# Redesigning a nanobody against bacterial peptide deformylase

The target, bacterial peptide deformylase: MAILKIAQMGHPILRAVAAPVDPAEILEPGFQELLNDMVETLRDYDGAGLAAPQVREGIQVVAIEVRHNRRYPEAPTIPLTILINPQVTTLTDERVAGWEGCLSLPKLRGLVGRHRAVEVEALDRNGRPVRFCAEGFFATVVQHEVDHLRGILFVDRMDDLRTLAFLSEWERYWQTPAPTPCS

The starting nanobody (both chains are numbered sequentially): QVQLVESGGGSVQAGGSLRLSCAASGSTSSIATMAWFRQAPGKGREGVAVISDDSYYADAVKGRFTISQDNAKNTLYLQMNSLKPEDTAMYYCAASELFFHRFFGLKPRYYKYWGQGTQVTVSS

The predicted pose of the binder on its target:
């Protein structure tokens, strides 16, 4: 298992459109090794999600997990969710503003509006079809991570760039009671 | 609109060395990943080595082969040391506009541009 290098904003892979995964490749040991390394990388950074382009693989893979944090017991949790070739459909016009960060934009936070609920169709880590609805914070994380597969960063989705802030200033003046892990 | 031309193939005895070159021309500024593939008679095309931000090697050649490219990314090299008869194959240069590393970089389906190949023959 390895901690993978994170590509930062300015790296061209973060602006490319990722290639679909051939489902026949998913169960190969090399593919499963990437998935394990992505999960270890996500956990090491204590992030909410990670897309393969962020670890310099131009393919449509996303990992999402928000573990319980004893320092913030009221924060939401999300079980480990691997999405391969995800398709996201909005379920509502209602948008929710939330502060976002990204492992590829270290030390930055911005206020982003996301759809409150989305439907997801994808393959899981075993190459099996999955279909579910995500709401609230989970919907935000899904939309954030799938944007990476399209070369979109959270700064592209901000309604007002004046809310872009360095982490230390955000912590002092804008932080909410339940911290949002970087996606 | 990228053309790739390999050179440097030939015959060598086991234990010997060869250096392959691949000249890239055309719209080369769009290339993010380059790789060497090989195909032995009766077998499929298999990945040998990949270079993008970093380099990655198939297990069969790790420690014996080195992929490199010049700073302008116009020429790709494969230094092949300690050659074995099982390295005998047609060697192909490939390029992709996408970044790939490791497992995915060794899969031929992700490469848009291909050279015509150069033969490497290793006799025992």
């Amino acid at each position: 298992m390895a901690i993978l290098k994170i590509a930062q904003m300015g790296h061209p892979i973060l602006r490319a459109v990722a290639a679909p995964v051939d489902p026949a490749e998913i169960l190969e040991p090399g593919f499963q090794e990437l998935l394990n390394d992505m999960v270890e990388t996500l956990r090491d950074y204590d992030g909410a999600g990670l897309a393969a382009p962020q670890v310099r693989e131009g393919i449509q893979v996303v990992a999402i997990e928000v573990r319980h944090n004893r320092r913030y017991p009221e924060a939401p949790t999300i079980p480990l969710t691997i999405l391969i070739n995800p398709q996201v459909t909005t379920l509502t016009d209602e948008r929710v503003a939330g502060w976002e960060g990204c492992l590829s934009l270290p030390k930055l936070r911005g206020l982003v509006g996301r759809h409150r609920a989305v439907e997801v169709e994808a393959l899981d880590r075993n190459g099996r079809p999955v279909r579910f609805c995500a709401e609230g914070f989970f919907a935000t994380v899904v939309q954030h991570e799938v944007d990476h597969l399209r070369g979109i960063l959270f700064v592209d989705r901000m309604d007002d760039l004046r809310t872009l802030a360095f982490l230390s200033e955000w912590e002092r003046y804008w932080q909410t009671p339940a911290p949002t892990p970087c996606s | 609109q990228v053309q790739l031309v390999e050179s440097g193939g030939g015959s060598v005895q086991a234990g010997g060395s060869l250096r392959l070159s691949c000249a890239a021309s055309g719209s080369t500024s769009s290339i993010a990943t380059m790789a060497w593939f090989r195909q032995a008679p009766g077998k499929g095309r298999e990945g040998v080595a990949v270079i993008s931000d970093d380099s990655y090697y198939a297990d069969a050649v790790k420690g014996r082969f080195t992929i490199s490219q010049d700073n302008a990314k116009n020429t790709l090299y494969l230094q092949m040391n300690s050659l074995k008869p099982e390295d005998t194959a047609m060697y192909y240069c490939a390029a992709s506009e996408l970044f790939f590393h490791r497992f995915f970089g060794l899969k031929p389906r992700y490469y848009k541009y291909w050279g015509q190949g150069t033969q490497v023959t290793v006799s025992s």

Every structure and binding verdict here comes from computation, not experiment.

## Round 1: Asp54 to Thr, Phe99 to Arg

Q: What happens when the nanobody's Asp54 (CDR2) becomes Thr and Phe99 (CDR3) becomes Arg?

A: The modelled interaction gets much weaker, with no reliable pose, so the starting design remains the reference. Asp54 has no steady contact, but Phe99 rests against the target's His11, Pro12 and Ile13. That largely nonpolar patch probably suits a ring better than a charge.

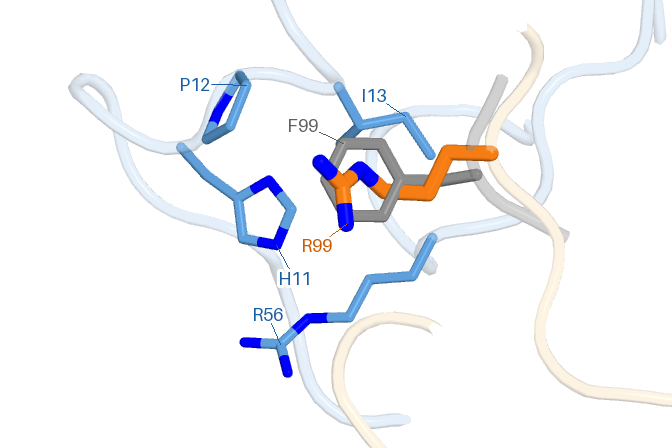
Phe99 to Arg near the target's His11, Pro12 and Ile13, with the old side chain gray, the new orange and target residues blue. These views use one predicted model apiece and draw its polar contacts as dashes; the discussion ignores those that don't recur across predictions.

## Round 2: Leu98 to Met, Arg102 to Tyr

Q: How do Met for Leu98 and Tyr for Arg102 fare in CDR3?

A: They are predicted to be harmful and are dropped. Met98 keeps the contact with the target's Ala19 and adds Ala18. Tyr102 lies against Leu34 and Glu57 but gives up arginine's salt bridges to helix residues Glu33 and Asp37, the likelier cost.

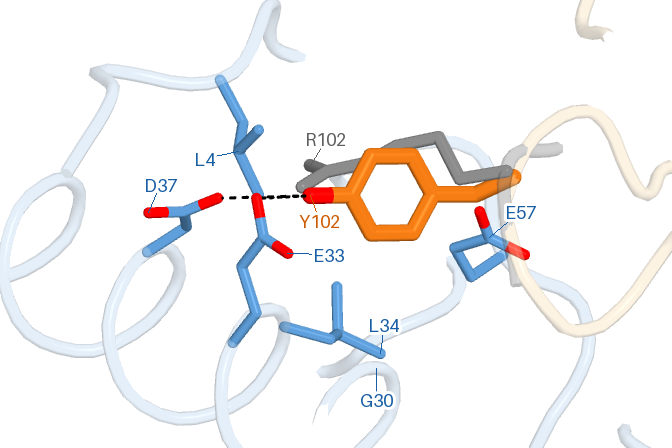
Arg102 to Tyr, with the target's Glu33, Leu34, Asp37 and Glu57.

## Round 3: Asp54 to Phe, Arg102 to Gly, Phe103 to Trp

Q: What about Phe at 54, Gly at 102 and Trp at 103?

A: The modelled interaction weakens, and the reference stays. Trp103 meets the same target residues as Phe did: Glu28, Gly30 and Phe31. Phe54 only grazes Lys5 and Arg56, while Gly102 cannot form salt bridges, which may explain the decline.

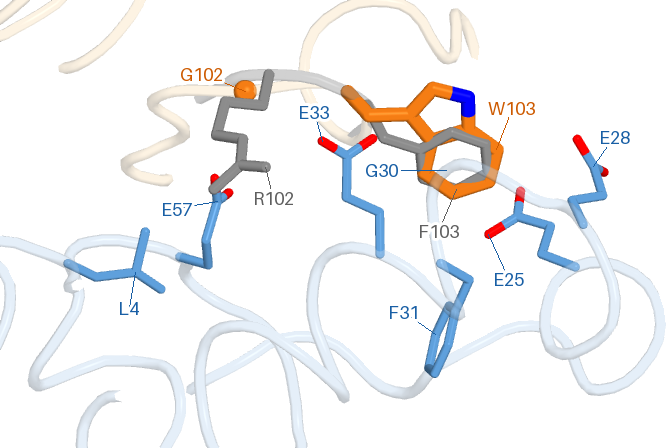
Phe103 to Trp and Arg102 to Gly, near the target's Glu28, Gly30, Phe31 and Glu33.

## Round 4: Phe99 to Leu, Arg109 to Phe

Q: How does the design respond to Leu at 99 and Phe at 109?

A: The pair is predicted to be very harmful, leaves no dependable pose and is discarded. Leucine may cover the target's His11 to Ile13 patch less well than a ring, but Arg109, which touches Asp22, changes too.

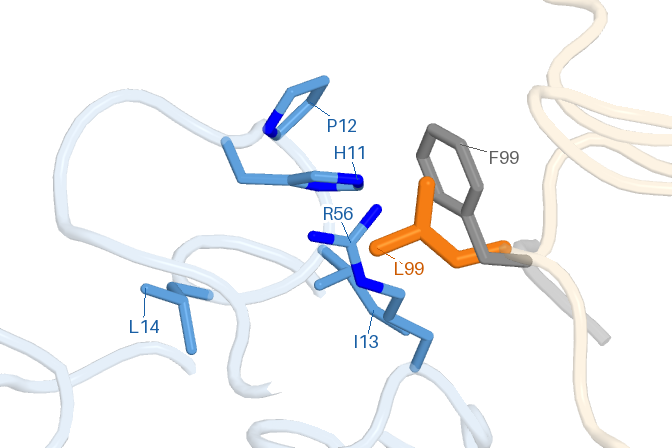
Phe99 to Leu near the target's His11, Pro12 and Ile13, with the variant overlaid on the reference pose.

## Round 5: Asp54 to Gln, Arg102 to His, Tyr110 to Asn

Q: What do Gln54, His102 and Asn110 do together?

A: They make the modelled interaction far weaker and the pose uncertain, so none is kept. Mostly neutral histidine is an unlikely substitute in Arg102's salt bridges. Asparagine lacks the Tyr110 ring, which touches the target's Ala19 and Ile59 while hydrogen bonding to Glu25.

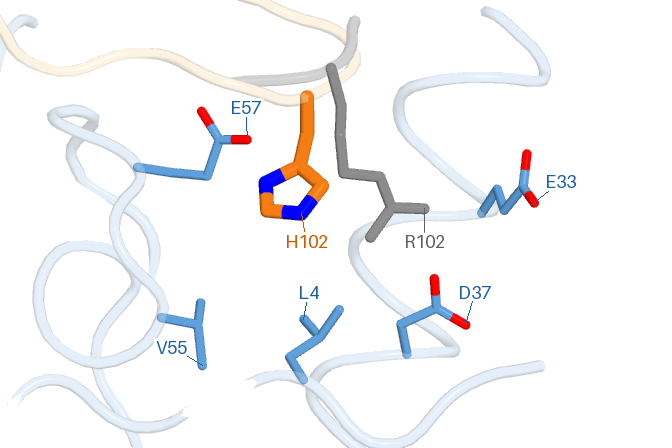
Arg102 to His beside the target's Glu33 and Asp37.

## Round 6: Asp53 to Ser, Phe99 to Met, Arg102 to Met

Q: What follows from Ser at 53 and Met at both 99 and 102?

A: Predicted binding falls sharply, with no trustworthy pose, and the reference holds. In CDR2, Asp53 hydrogen bonds to the target's His11 and pairs with Arg56. Removing its charge, Arg102's charge and the Phe99 ring at once leaves the cause unresolved.

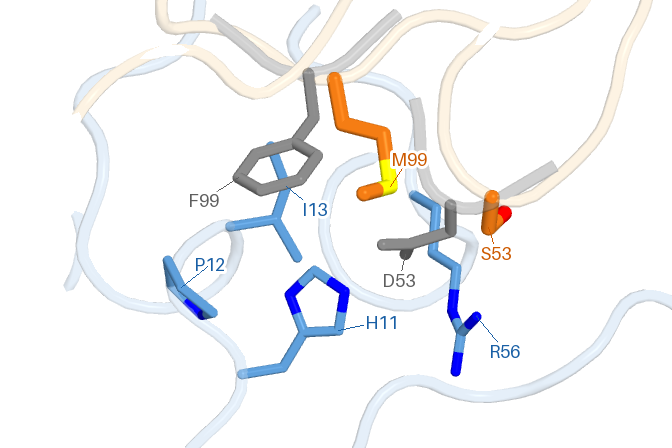
Phe99 to Met and Asp53 to Ser, with the target's His11, Pro12, Ile13 and Arg56.

## Round 7: Phe99 to Asn, Tyr110 to Lys

Q: How do Asn at 99 and Lys at 110 compare with the rings?

A: They are predicted to be harmful, so both rings stay. Asn99 retains Ile13 and the backbone hydrogen bond to Gly58 on the target, but loses His11 and Pro12. Lys110 forms a salt bridge with Glu25, and Arg109 another with Asp22, yet these apparently cannot replace the lost packing.

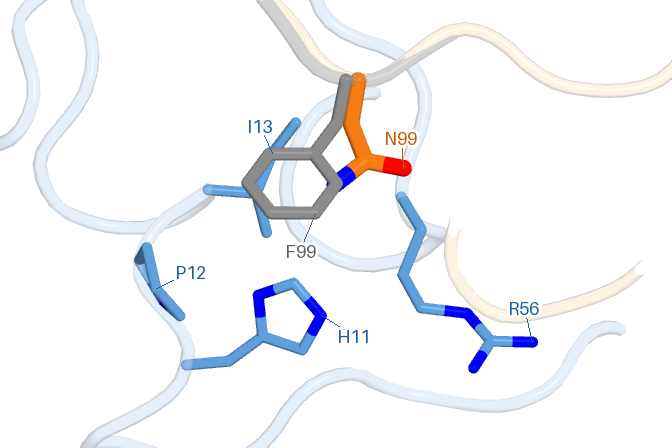
Phe99 to Asn beside the target's His11, Pro12 and Ile13.

## Round 8: His101 to Ser, Arg109 to Asn

Q: What comes of Ser for His101 and Asn for Arg109 in CDR3?

A: The modelled interaction gets stronger, and this becomes the reference. His101 simply leaned on the target's loop residue Glu57, whereas Ser101 hydrogen bonds to it through both side chain and backbone. Asn109 trades contact with Asp22 for a hydrogen bond to Glu25, and Tyr110 gains one to Asp22's backbone. Small polar groups seem to suit these acidic sites, though neither swap is tested alone.

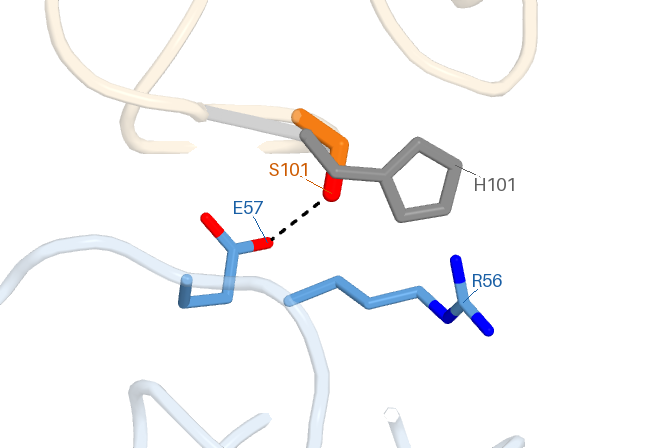
His101 to Ser, with the target's Arg56 and Glu57.

## Round 9: Phe99 to Asp, Phe103 to Gln

Q: What if Phe99 becomes Asp and Phe103 becomes Gln?

A: The predicted harm is large, and both are dropped. Asp99 loses the target's His11 and Pro12. Gln103 hydrogen bonds to Gly30's backbone but no longer covers Glu25, Glu28 or Phe31, probably a poor trade for a broad ring.

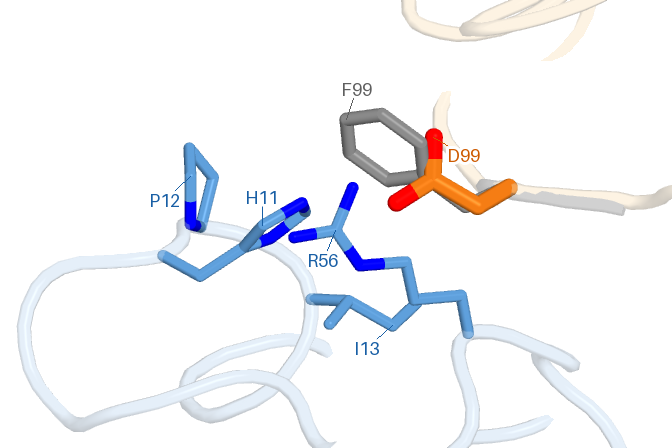
Phe99 to Asp near the target's His11, Pro12 and Ile13.

## Round 10: Phe100 to Glu, Phe103 to Leu, Phe104 to Tyr

Q: How does CDR3 take Glu100, Leu103 and Tyr104?

A: The modelled interaction becomes much weaker, with no settled pose, so the reference stands. Phe100 touches the target's Gly58 and Ile59, and Phe104 sits against Phe31, Leu34 and Ile59. A charge or hydroxyl may be costly on this greasy surface, and Leu103 removes a ring as well.

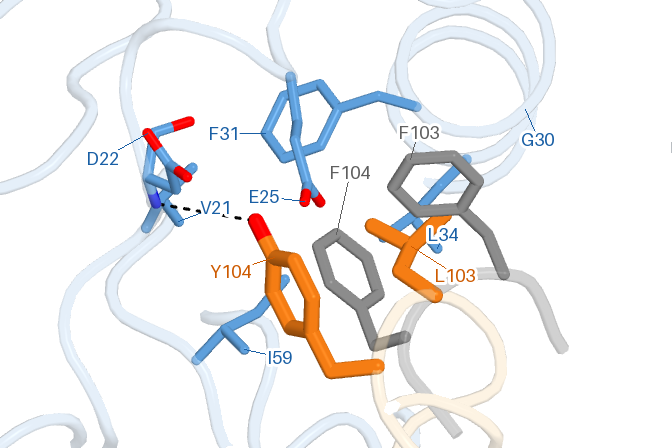
Phe104 to Tyr and Phe103 to Leu, near the target's Gly30, Phe31, Leu34 and Ile59.

## Round 11: Phe99 to Leu, Phe103 to Ile

Q: What do aliphatic Leu99 and Ile103 do in place of the rings?

A: They are predicted to be very harmful, give no credible pose and are set aside. Both are still hydrophobic, which suggests that size or flatness matters at one or both sites.

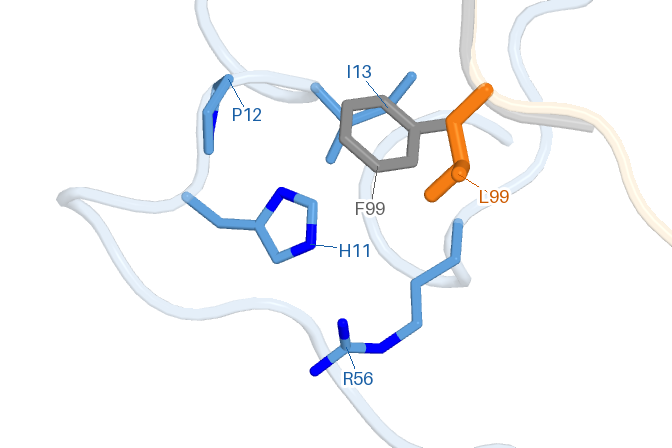
Phe99 to Leu, with the target's His11, Pro12 and Ile13.

## Round 12: Asp53 to Glu, Phe103 to Leu

Q: What is the effect of Glu at 53 with Leu at 103?

A: The modelled interaction gets far weaker, leaving the reference unchanged. Glu53 preserves the bonds to the target's His11 and Arg56. Leu103 reaches only Gly30, losing Glu25, Glu28 and Phe31, so the missing ring is the main suspect.

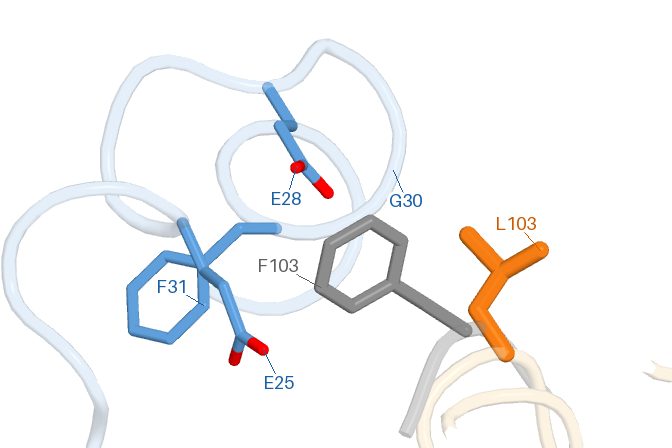
Phe103 to Leu among the target's Glu25, Glu28, Gly30 and Phe31.

## Round 13: Ala32 to Phe, Leu98 to Asn

Q: What happens with Phe for Ala32 in CDR1 and Asn for Leu98?

A: The pair is predicted to be helpful and joins the reference. Ala32 had no steady contact, while Phe32 reaches the target's Pro12, a natural partner for a ring. Asn98 exchanges leucine's contact with Ala19 for hydrogen bonds to the loop backbone at Val17 and Gly58. Either gain could outweigh Arg102 losing its bridge to Asp37.

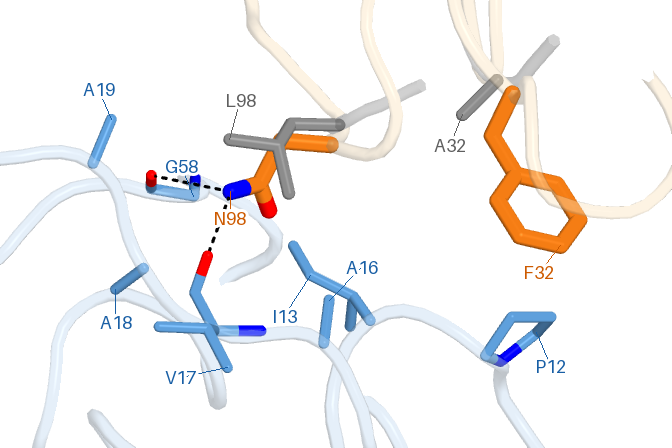
Leu98 to Asn and Ala32 to Phe, with the target's Pro12, Val17, Ala19 and Gly58.

## Round 14: Phe99 to Gly, Tyr110 to Asn

Q: Where do Gly99 and Asn110 leave the design?

A: Its modelled interaction is much weaker, and neither is kept. Gly99 retains only the backbone bond to the target's Gly58, Asn110 makes no lasting contact, and Asn109 loses Glu25. Phe32 spreads onto His11 and Ile13 and Arg102 regains Asp37, apparently too little to offset two missing rings.

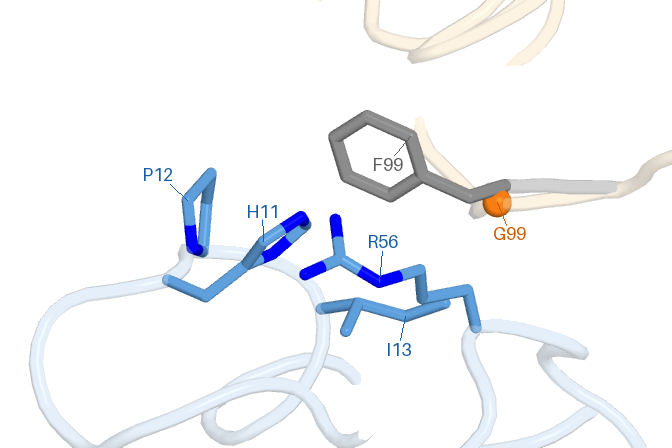
Phe99 to Gly beside the target's His11, Pro12 and Ile13.

## Round 15: Phe100 to Tyr, Lys107 to Tyr

Q: How does tyrosine fare at both 100 and 107?

A: It is predicted to be very harmful, so the reference stays. Tyr100 keeps the target's Gly58 and Ile59 and adds Ala19. Tyr107 still touches Glu25 but loses lysine's salt bridge to Glu28. That loss or a poorly accommodated hydroxyl at 100 may be responsible, though contacts alone hardly explain so large a drop.

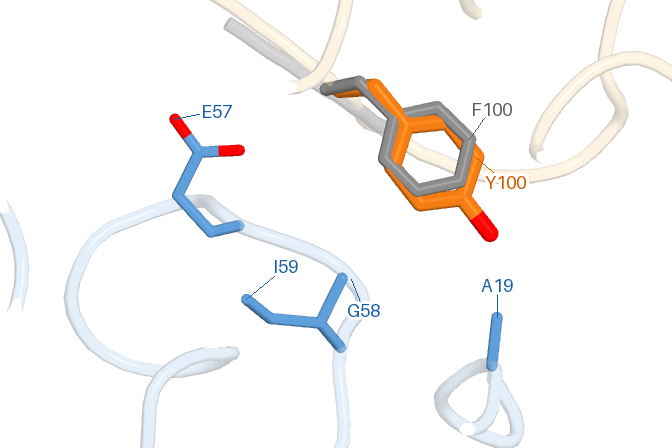
Phe100 to Tyr near the target's Ala19, Gly58 and Ile59.

## Round 16: Ser96 to Ala, Lys107 to Arg, Tyr111 to Leu

Q: What do Ala96, Arg107 and Leu111 bring to CDR3?

A: The modelled interaction strengthens, and all three are kept. Arginine's broad charged tip bridges to both Glu25 and Glu28 on the target, where lysine paired only with Glu28. Arg102 also bridges to Glu33 and Asp37 again. Positions 96 and 111 make no steady target contact before or after, but could contribute by shaping the loop.

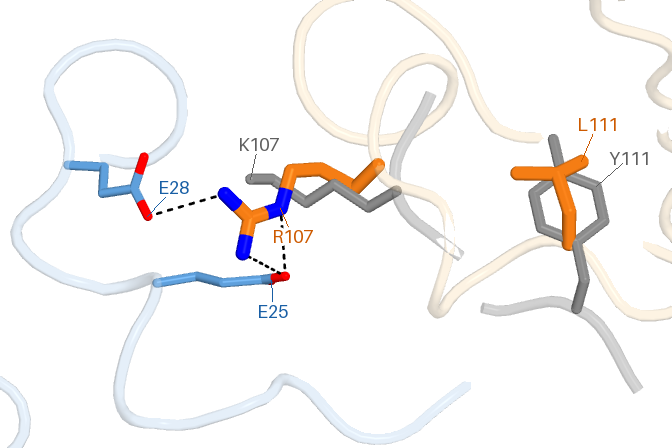
Lys107 to Arg and Tyr111 to Leu, with the target's Glu25 and Glu28.

## What this target wants

The best design carries the swaps from rounds 8, 13 and 16: QVQLVESGGGSVQAGGSLRLSCAASGSTSSIFTMAWFRQAPGKGREGVAVISDDSYYADAVKGRFTISQDNAKNTLYLQMNSLKPEDTAMYYCAAAENFFSRFFGLRPNYLKYWGQGTQVTVSS

Its interface is confidently modelled, and its predicted binding is far stronger than the starting design's.

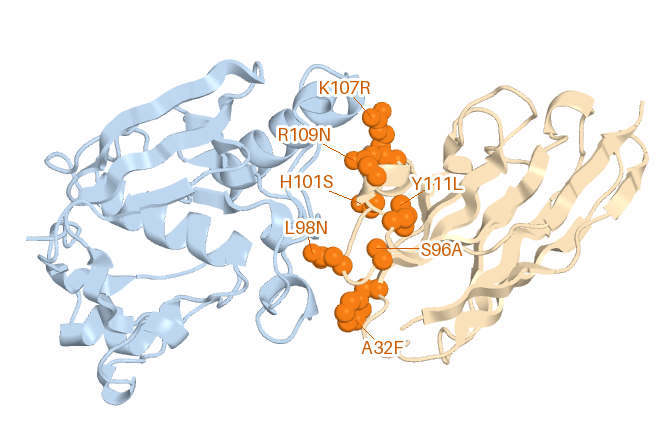
The whole final complex, with the target pale blue, the nanobody pale orange and changed side chains as orange spheres.

Swaps always come in groups here, so preferences at single positions are inferences. The predictions favor an aromatic core in the nanobody: Phe99 on the target's His11, Pro12 and Ile13, Phe100 on Gly58 and Ile59, Phe103 on Gly30 and Phe31, Phe104 on Phe31, Leu34 and Ile59, and Tyr110 on Ala19 and Glu25. Phe32 extends it onto Pro12.

Around that core, they favor complementary charges: the nanobody's Arg102 facing Glu33 and Asp37, Arg107 facing Glu25 and Glu28, and Asp53 facing Arg56. Small polar side chains complete the interface, with Asn98, Ser101 and Asn109 hydrogen bonding to the target's Val17 backbone, Glu57 and Glu25, respectively.

The predictions argue against shrinking the core rings, even to other hydrophobic residues, adding polar groups at 100 or 104, and removing the positive charge at 102 or 107.